Fitting a nanobody to a helix and its neighboring loops on a DNA repair protein

How does one small binder accommodate greasy side chains, charged groups and exposed backbone all at once? That is the problem posed by this site on methylated-DNA--protein-cysteine methyltransferase from Komagataella, where a partly hydrophobic helix lies beside loops bearing acidic and polar residues. Burying hydrocarbon is usually favorable, but a polar group stripped of water needs a new partner.

The target sequence is: MLNYTVFTSKFGTALAVYEDDTIVYISLGSDNLKLIQEMKSDFNAIDEPINANVDQKTVEGLKHYLDNQDAPQPKYSYHLFGTKFQRDVWDRLIQSKRGETFTYSGLAEKLGLSASSSRAVANAVGANRISILIPCHRVLRKDGDLGGYRWGPTIKKKLLVEEAQSLNAV

The binder is a nanobody, and it starts as: EVQLVESGGGLVQAGESLRLSCAASGSILNALMLGWYRQPPGKQREGVAAIYLDDTIKYAESVKGRFAISKANAKNTVYLQMNSLRPEDTAVYYCKVKRFSTDYWGQGTQVTVSS

Backbone model:
Amino acid sequence: MLNYTVFTSKFGTALAVYEDDTIVYISLGSDNLKLIQEMKSDFNAIDEPINANVDQKTVEGLKHYLDNQDAPQPKYSYHLFGTKFQRDVWDRLIQSKRGETFTYSGLAEKLGLSASSSRAVANAVGANRISILIPCHRVLRKDGDLGGYRWGPTIKKKLLVEEAQSLNAV
Amino acid sequence: EVQLVESGGGLVQAGESLRLSCAASGSILNALMLGWYRQPPGKQREGVAAIYLDDTIKYAESVKGRFAISKANAKNTVYLQMNSLRPEDTAVYYCKVKRFSTDYWGQGTQVTVSS
């Protein structure tokens, strides 16, 4: 049985979909209703009910992590809806640390692919359904362009700055 | 590869000012962090000031109100204005630029503040 919880964070409103300690979806935005509508649209092809949950205990670690830049990353299991290629990209991003960043071609090379695979890697990065904990915000374009982010450039910039600040203790 | 060269260090009296410059051999536009660090004699390197990608500026508590970090993107240069210098500000000052997944460091410039 899937549950969802909506909560606030310093990066905006978050919506998480989960069952016990298994995360299947995290979105970010500014409008609770829009986040719920997008979740329902994204899960439309899955014949499984998603219930609102007023008990936020399961996502407490995620909220703490979002609100405290030195907090340890919470330990969750993930259910990753995607092709093997997409899952390989996401697994590599999960292994990255706060403050680490990649270019799309650099991430391709770390996966053992040629730099010419950067477009395919970018598509996989953009297909991520689990914001923050699969840290696709850490993937940037060459020449200082931040690139796209599924939840908008403002949130991407905030995440990158927060992570850079936590490394430098200034 | 970006190379960083610090300048503007020297010997000064307590209460005086210095301005440090860090010239980058490449663009600093959209760097995730531009910063100044220092290593006092016999101590570990410590952060002094930083400008982040969103133009947020942070200072170490010991220099707040006395030091000011700034940048000139067109000149690929980062500055540190150091006012009301104290003997405890004596250190080698380093510039740092964080770009993508790579941190770049300068060679450092000596600042010595005599009482």

All structures and binding outcomes here come from a computational model, with nothing measured at the bench. Residues are numbered sequentially along each chain, without an antibody numbering scheme. Each mutant is built from and compared with the incumbent, the best design so far.

What does Tyr52→His do in CDR2, the binder's second recognition loop? The starting design has no reliable placement on the target, so the tyrosine's partners are unknown.

Prediction: Affinity is lower, and the starting design stays. The smaller, more polar ring also leaves the pose uncertain, so contacts cannot explain the loss.

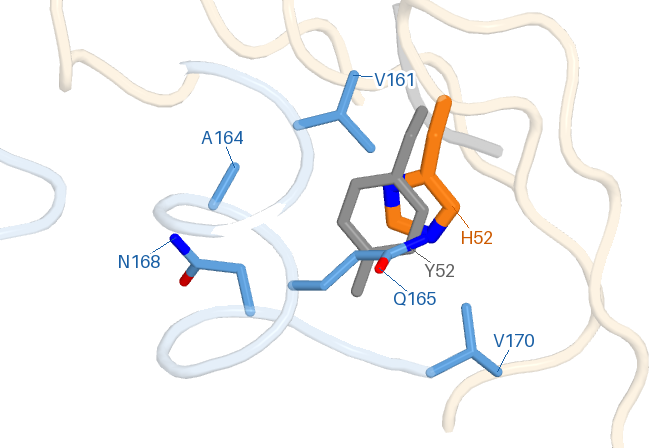
Tyr52→His near target Val161, Ala164 and Gln165, with the old side chain in gray, the new in orange and target residues in blue. In every panel, a dashed line is a polar contact in that particular model; the text counts only contacts that most of the models share.

How does Tyr52→Leu fare, swapping the same unplaced ring for a branched hydrocarbon?

Prediction: Modelled affinity is again lower, still without a settled pose. Tyrosine stays, and its size or hydroxyl may supply something both replacements lack.

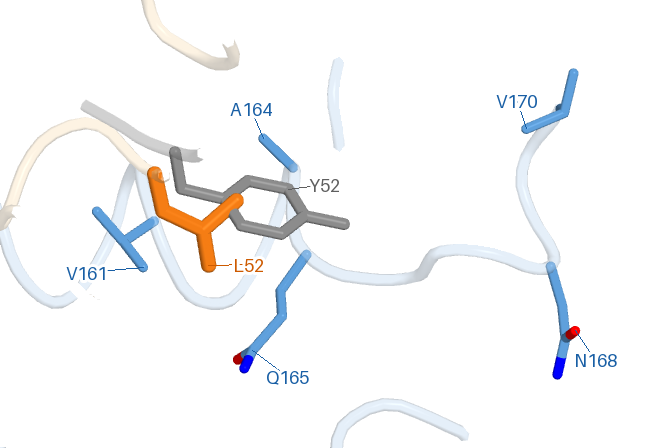
Tyr52→Leu beside target Val161, Ala164 and Gln165.

What about Phe100→Gly, which removes a bulky CDR3 side chain whose partners are likewise unknown?

Prediction: Affinity is much higher, and this mutant becomes the incumbent. The binder now takes a definite position, with its Gly100 just grazing target Thr101 and Leu140. The ring may have been an obstruction, or glycine may allow a backbone shape that the loop needs.

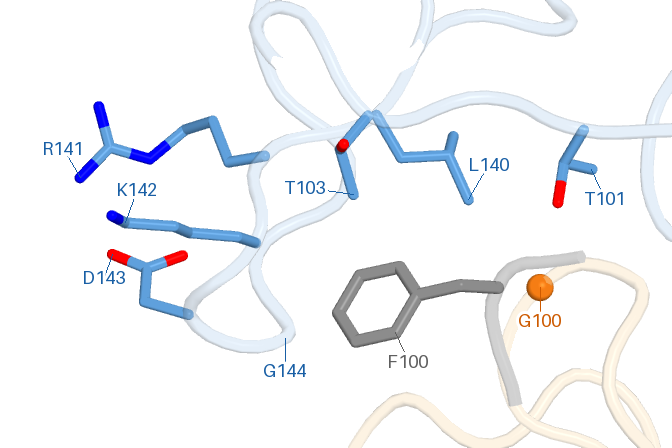
Phe100→Gly among target Thr101, Thr103 and residues Leu140 through Gly144.

What happens with Tyr52→Arg/Lys96→Arg? Binder Tyr52 now rests against target Val161, Ala164 and Gln165 and hydrogen-bonds to the backbone of Asn168. Lys96, in CDR3, also hydrogen-bonds to that asparagine.

Prediction: The pair gives much lower modelled affinity and is dropped. Arg52 only brushes target Val161, and Arg96 has no lasting partner. Losing both the aromatic packing and the hydrogen bonds is the likely cost, though neither mutation can be singled out.

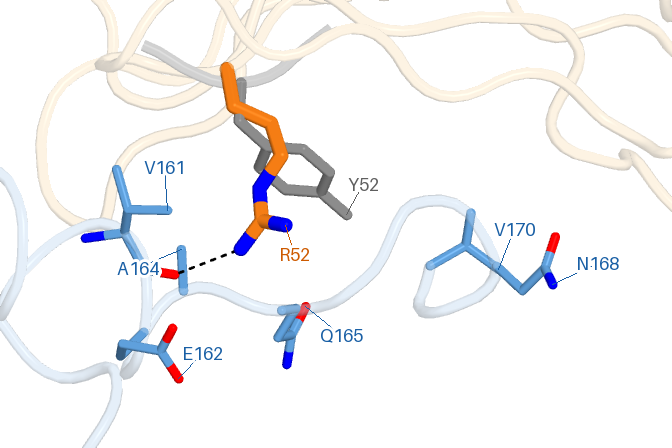
Tyr52→Arg against target Val161, Ala164, Gln165 and Asn168.

How does CDR3 respond to Gly100→His/Ser101→Thr? The glycine makes only light contact, while binder Ser101 packs against target Glu100 and Thr101 and hydrogen-bonds to that threonine's backbone and side chain.

Prediction: Affinity comes out lower, so the incumbent holds. His100 reaches target Lys142, Asp143 and Gly144, and its backbone bonds to target Thr101. The binder's new threonine touches target Thr101 and Phe102 but lacks the serine's hydrogen bonds, which the added contacts apparently cannot replace.

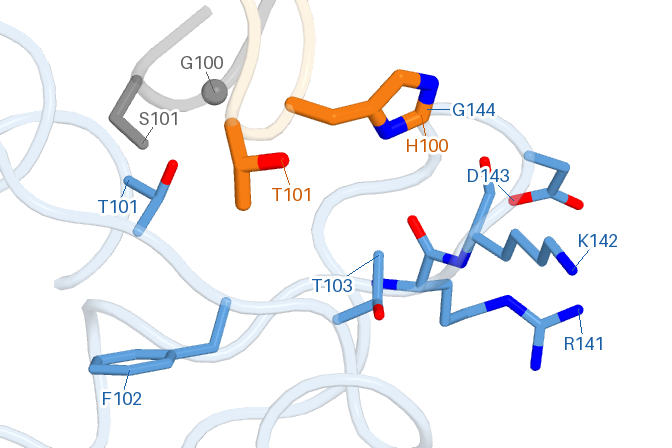
Gly100→His/Ser101→Thr with target Thr101, Phe102 and Lys142 through Gly144.

Does Leu53→Tyr make a difference in CDR2, where the leucine lies against target Leu146 and Lys157?

Prediction: Computed affinity is essentially unchanged, and leucine is retained. Tyrosine meets the same partners, suggesting that either side chain offers enough nonpolar surface.

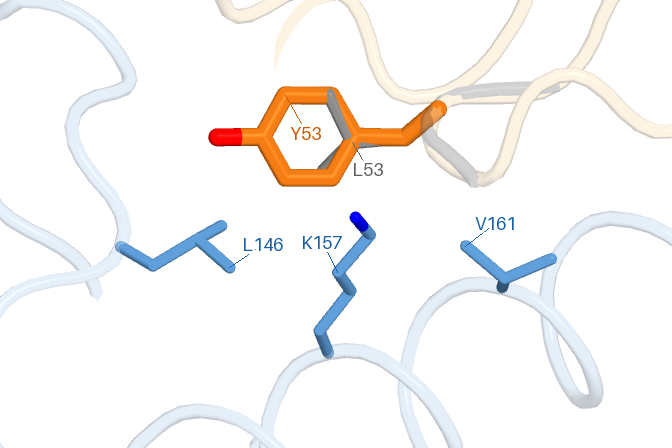
Leu53→Tyr next to target Leu146, Lys157 and Val161.

What comes of Tyr52→Arg/Gly100→Leu? It replaces the ring lying on the target helix and the glycine skimming target Thr101 and Leu140.

Prediction: Affinity is far lower, and both mutations are discarded. No dependable pose remains. Lost helix packing, crowding in CDR3 or both could be responsible.

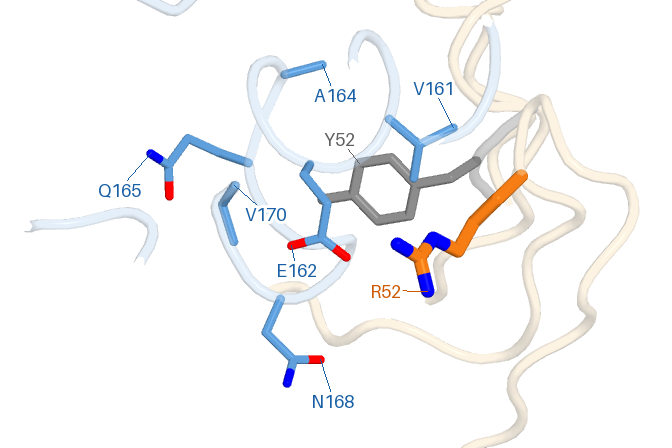
The Tyr52→Arg mutation of this pair, near target Val161, Ala164 and Gln165.

What is the effect of Leu29→Ser, at a CDR1 position with no persistent target contact?

Prediction: Modelled affinity is higher, and Ser29 is carried forward. The serine makes no lasting contact either, so the interface does not explain the gain. An indirect effect on loop shape is possible.

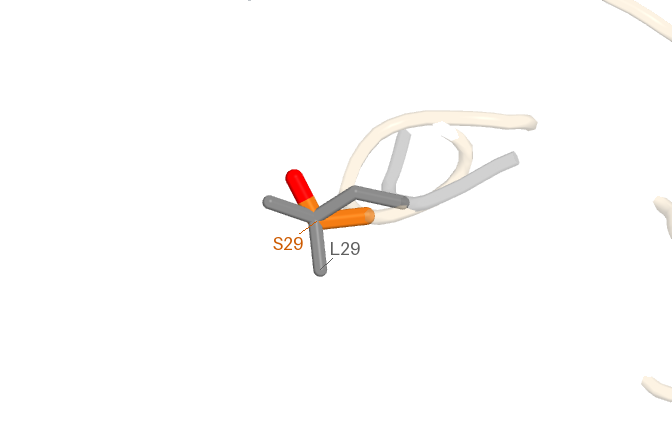
Leu29→Ser, with no target residue near enough to draw.

Next door, binder Asn30 sits against target Gly144. What does Asn30→Asp do?

Prediction: Affinity is much lower, and the mutation is rejected. Aspartate still touches Gly144, but binder Leu32 loses its contact with target Leu160. Because target Asp143 and Asp145 flank the glycine, repulsion between negative charges is a likely cause.

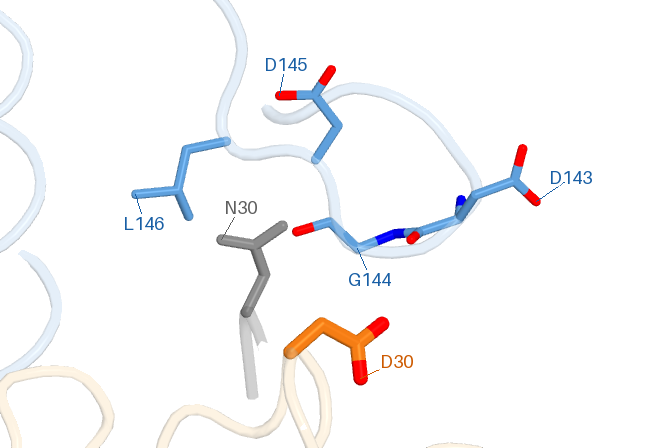
Asn30→Asp facing target Asp143, Gly144 and Asp145.

And Asn30→His, at the same contact with target Gly144?

Prediction: Histidine gives higher computed affinity and joins the incumbent. It packs against both Gly144 and Asp145 of the target. The ring plausibly covers more of this acidic loop without bringing a negative charge to it.

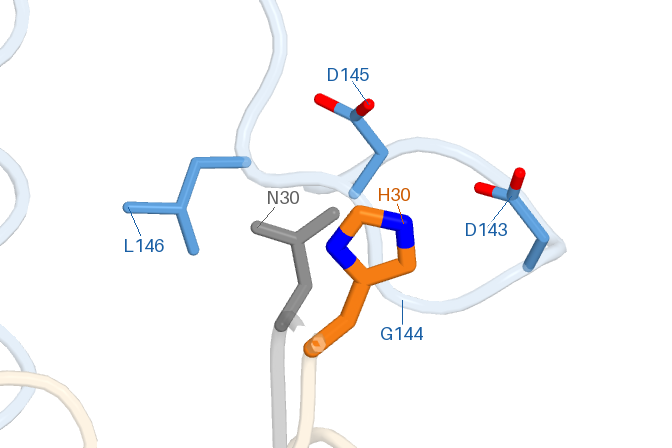
Asn30→His facing target Asp143, Gly144 and Asp145.

What follows from Leu32→Asn/Arg99→Leu? Leu32 in CDR1 meets target Leu160, while Arg99 in CDR3 lies along target Asp143 and Gly144.

Prediction: Affinity is far lower, leaving the incumbent in place. The binder no longer has a clear pose. Making a hydrophobic contact polar could be costly, as could removing a positive charge beside an acidic loop, and this mutant cannot separate the two.

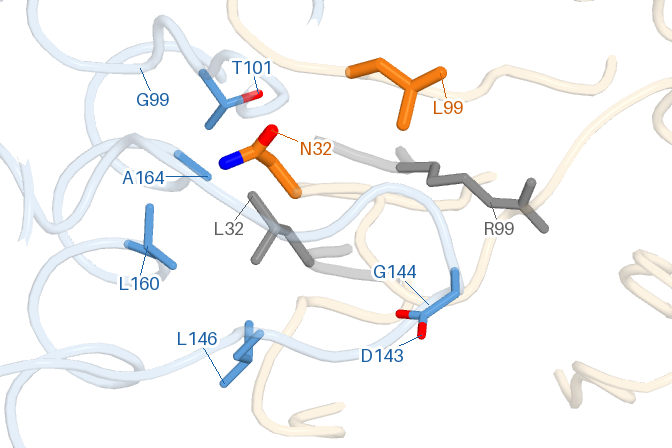
Leu32→Asn/Arg99→Leu with target Asp143, Gly144 and Leu160.

How about Thr56→Ser, trimming a methyl group from a CDR2 residue that just reaches target Gln165?

Prediction: Modelled affinity stays about level, so threonine remains. Ser56 hydrogen-bonds to Gln165, and binder Lys58 now packs against it too. The new bond may simply replace one made with water.

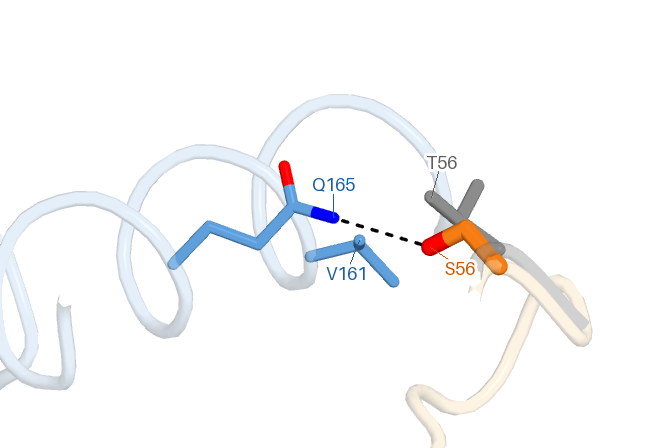
Thr56→Ser near target Val161 and Gln165.

What does Ile57→Thr/Lys98→Met bring? Ile57 in CDR2 has no regular target partner, and Lys98 in CDR3 only skims target Ala164 and Asn168.

Prediction: Affinity is higher, and both mutations are kept. Met98 settles against target Ala164, and binder Lys58 gains contact with target Val170, while Thr57 remains unengaged. An uncharged, flexible side chain plausibly suits alanine's methyl group, but the credit belongs to the pair.

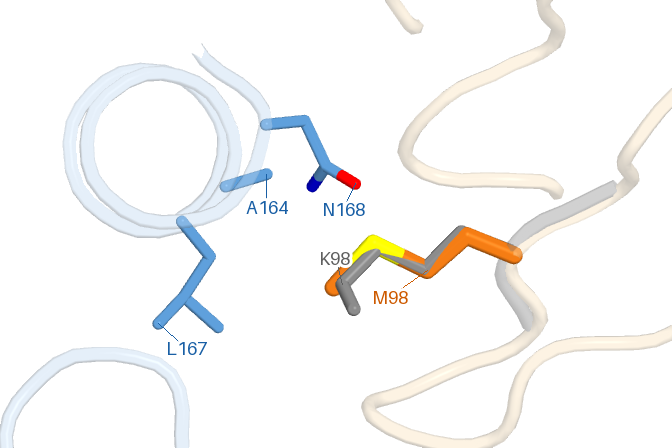
Lys98→Met beside target Ala164, Leu167 and Asn168.

What does Ser101→Thr do alone? The binder's serine still touches target Glu100 and holds target Thr101 through hydrogen bonds.

Prediction: The result is lower computed affinity, and serine stays. The new threonine packs against target Thr101 and Phe102 without those bonds, although the backbone of binder Gly100 picks one up. The extra methyl probably disturbs a closely fitted polar arrangement.

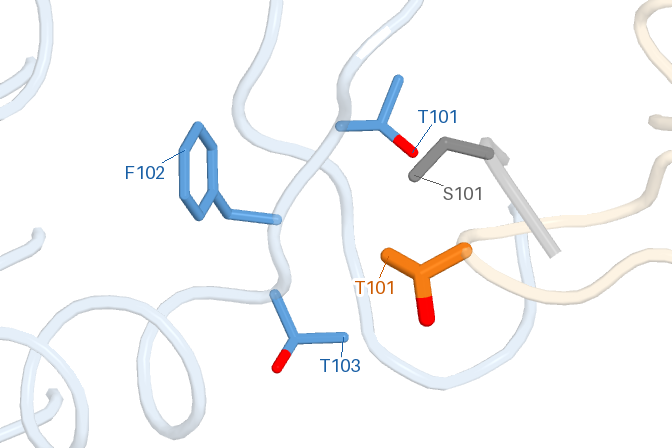
Ser101→Thr near target Thr101, Phe102 and Thr103, with the old binder overlaid on the new pose.

How does Gly100→His/Ser101→Thr behave in the present incumbent? Its glycine still grazes target Thr101 and Leu140, and its serine keeps the same bonds.

Prediction: Affinity is much lower, and the pair is set aside. His100 contacts target Leu140 and Gly144 and bonds to the backbone of Lys142. Both new residues make backbone hydrogen bonds to target Thr101, but the serine's side-chain bonds are gone, and binder Lys58 leaves target Val170. Since threonine alone costs less, histidine seems to add its own penalty here.

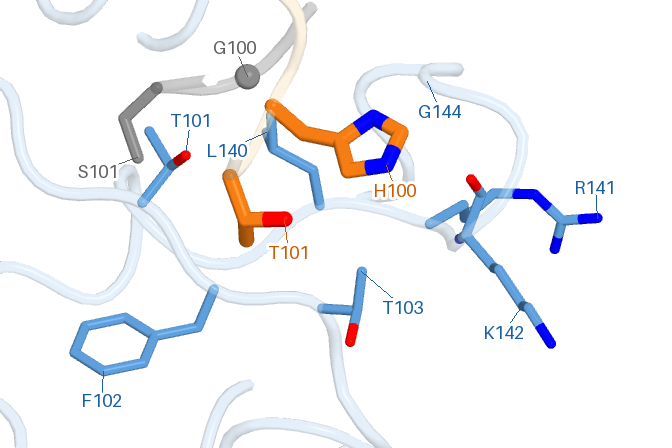
Gly100→His/Ser101→Thr with target Thr101, Phe102, Leu140 and Lys142.

What if Leu32→Glu changes the binder residue resting on target Leu160?

Prediction: Modelled affinity is far lower, so leucine is kept. Glutamate only brushes target Thr101, Leu140 and Ala164, and binder Lys58, Met98 and Ser101 all lose packing. A charge on this hydrophobic patch probably unsettles the wider interface.

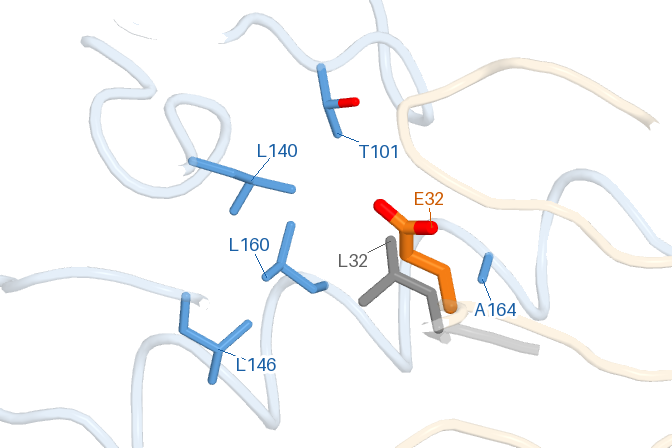
Leu32→Glu among target Leu140, Leu146, Leu160 and Ala164.

Where does Ser101→Glu lead, replacing the binder's small hydroxyl group at target Glu100 and Thr101 with a longer, acidic side chain?

Prediction: Affinity is lower, and the incumbent stands. Glutamate reaches target Phe102 and Thr103 and hydrogen-bonds to the latter, while the backbone of binder Gly100 bonds to target Thr101. These substitutes appear to be worth less than the serine's compact network.

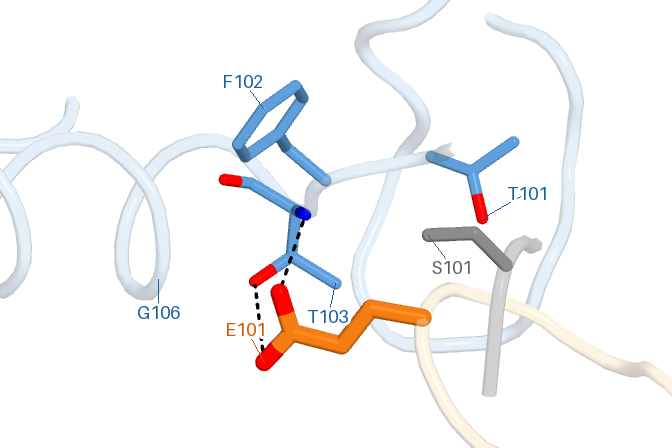
Ser101→Glu near target Thr101, Phe102 and Thr103, with the old binder overlaid on the new pose.

What does Lys96→Leu do, given that this binder lysine hydrogen-bonds to target Asn168?

Prediction: Computed affinity is much lower, and lysine remains. Leucine finds no stable partner. Binder Met98 loses target Ala164, and binder Ser101 loses part of its hold, despite new contacts at target Gln165 and Phe102. Arginine also failed to engage here, so lysine's particular reach and amino group may help position CDR3.

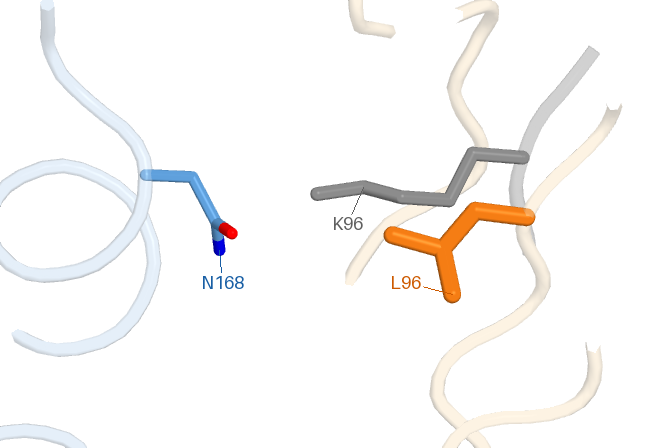
Lys96→Leu beside target Asn168.

The best design overall carries Leu29→Ser/Asn30→His/Ile57→Thr/Lys98→Met/Phe100→Gly. Its predicted affinity is much higher than the starting design's, and its interface is modelled with confidence.

Its sequence is: EVQLVESGGGLVQAGESLRLSCAASGSISHALMLGWYRQPPGKQREGVAAIYLDDTTKYAESVKGRFAISKANAKNTVYLQMNSLRPEDTAVYYCKVMRGSTDYWGQGTQVTVSS

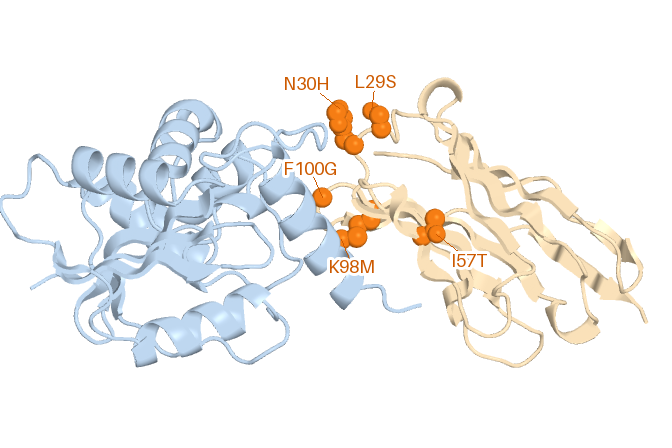
The whole final complex, with the target in pale blue, the binder in pale orange and the mutated side chains as orange spheres.

Along the target helix, the predictions favor largely hydrophobic coverage: binder Leu32 on target Leu160, Tyr52 across Val161, Ala164 and Gln165, and leucine or tyrosine at position 53 against Lys157 and nearby Leu146. Binder Met98, introduced together with Thr57, also covers target Ala164, and binder Asp54 touches target Val161. Beyond the helix, target Asn168 takes a hydrogen bond from binder Lys96 and packing from Met33, while binder Lys58 meets target Val170.

At the target loops, the predictions favor a small CDR3 tip, with glycine at binder position 100 and serine at 101 bonding to target Thr101. In CDR1 they favor histidine at 30 beside the acidic loop and serine at 29, away from direct contact. They argue against acidic residues at binder positions 30, 32 and 101, extra bulk at 100 or 101, and replacing Tyr52 or Lys96, even when the exchange creates new contacts elsewhere.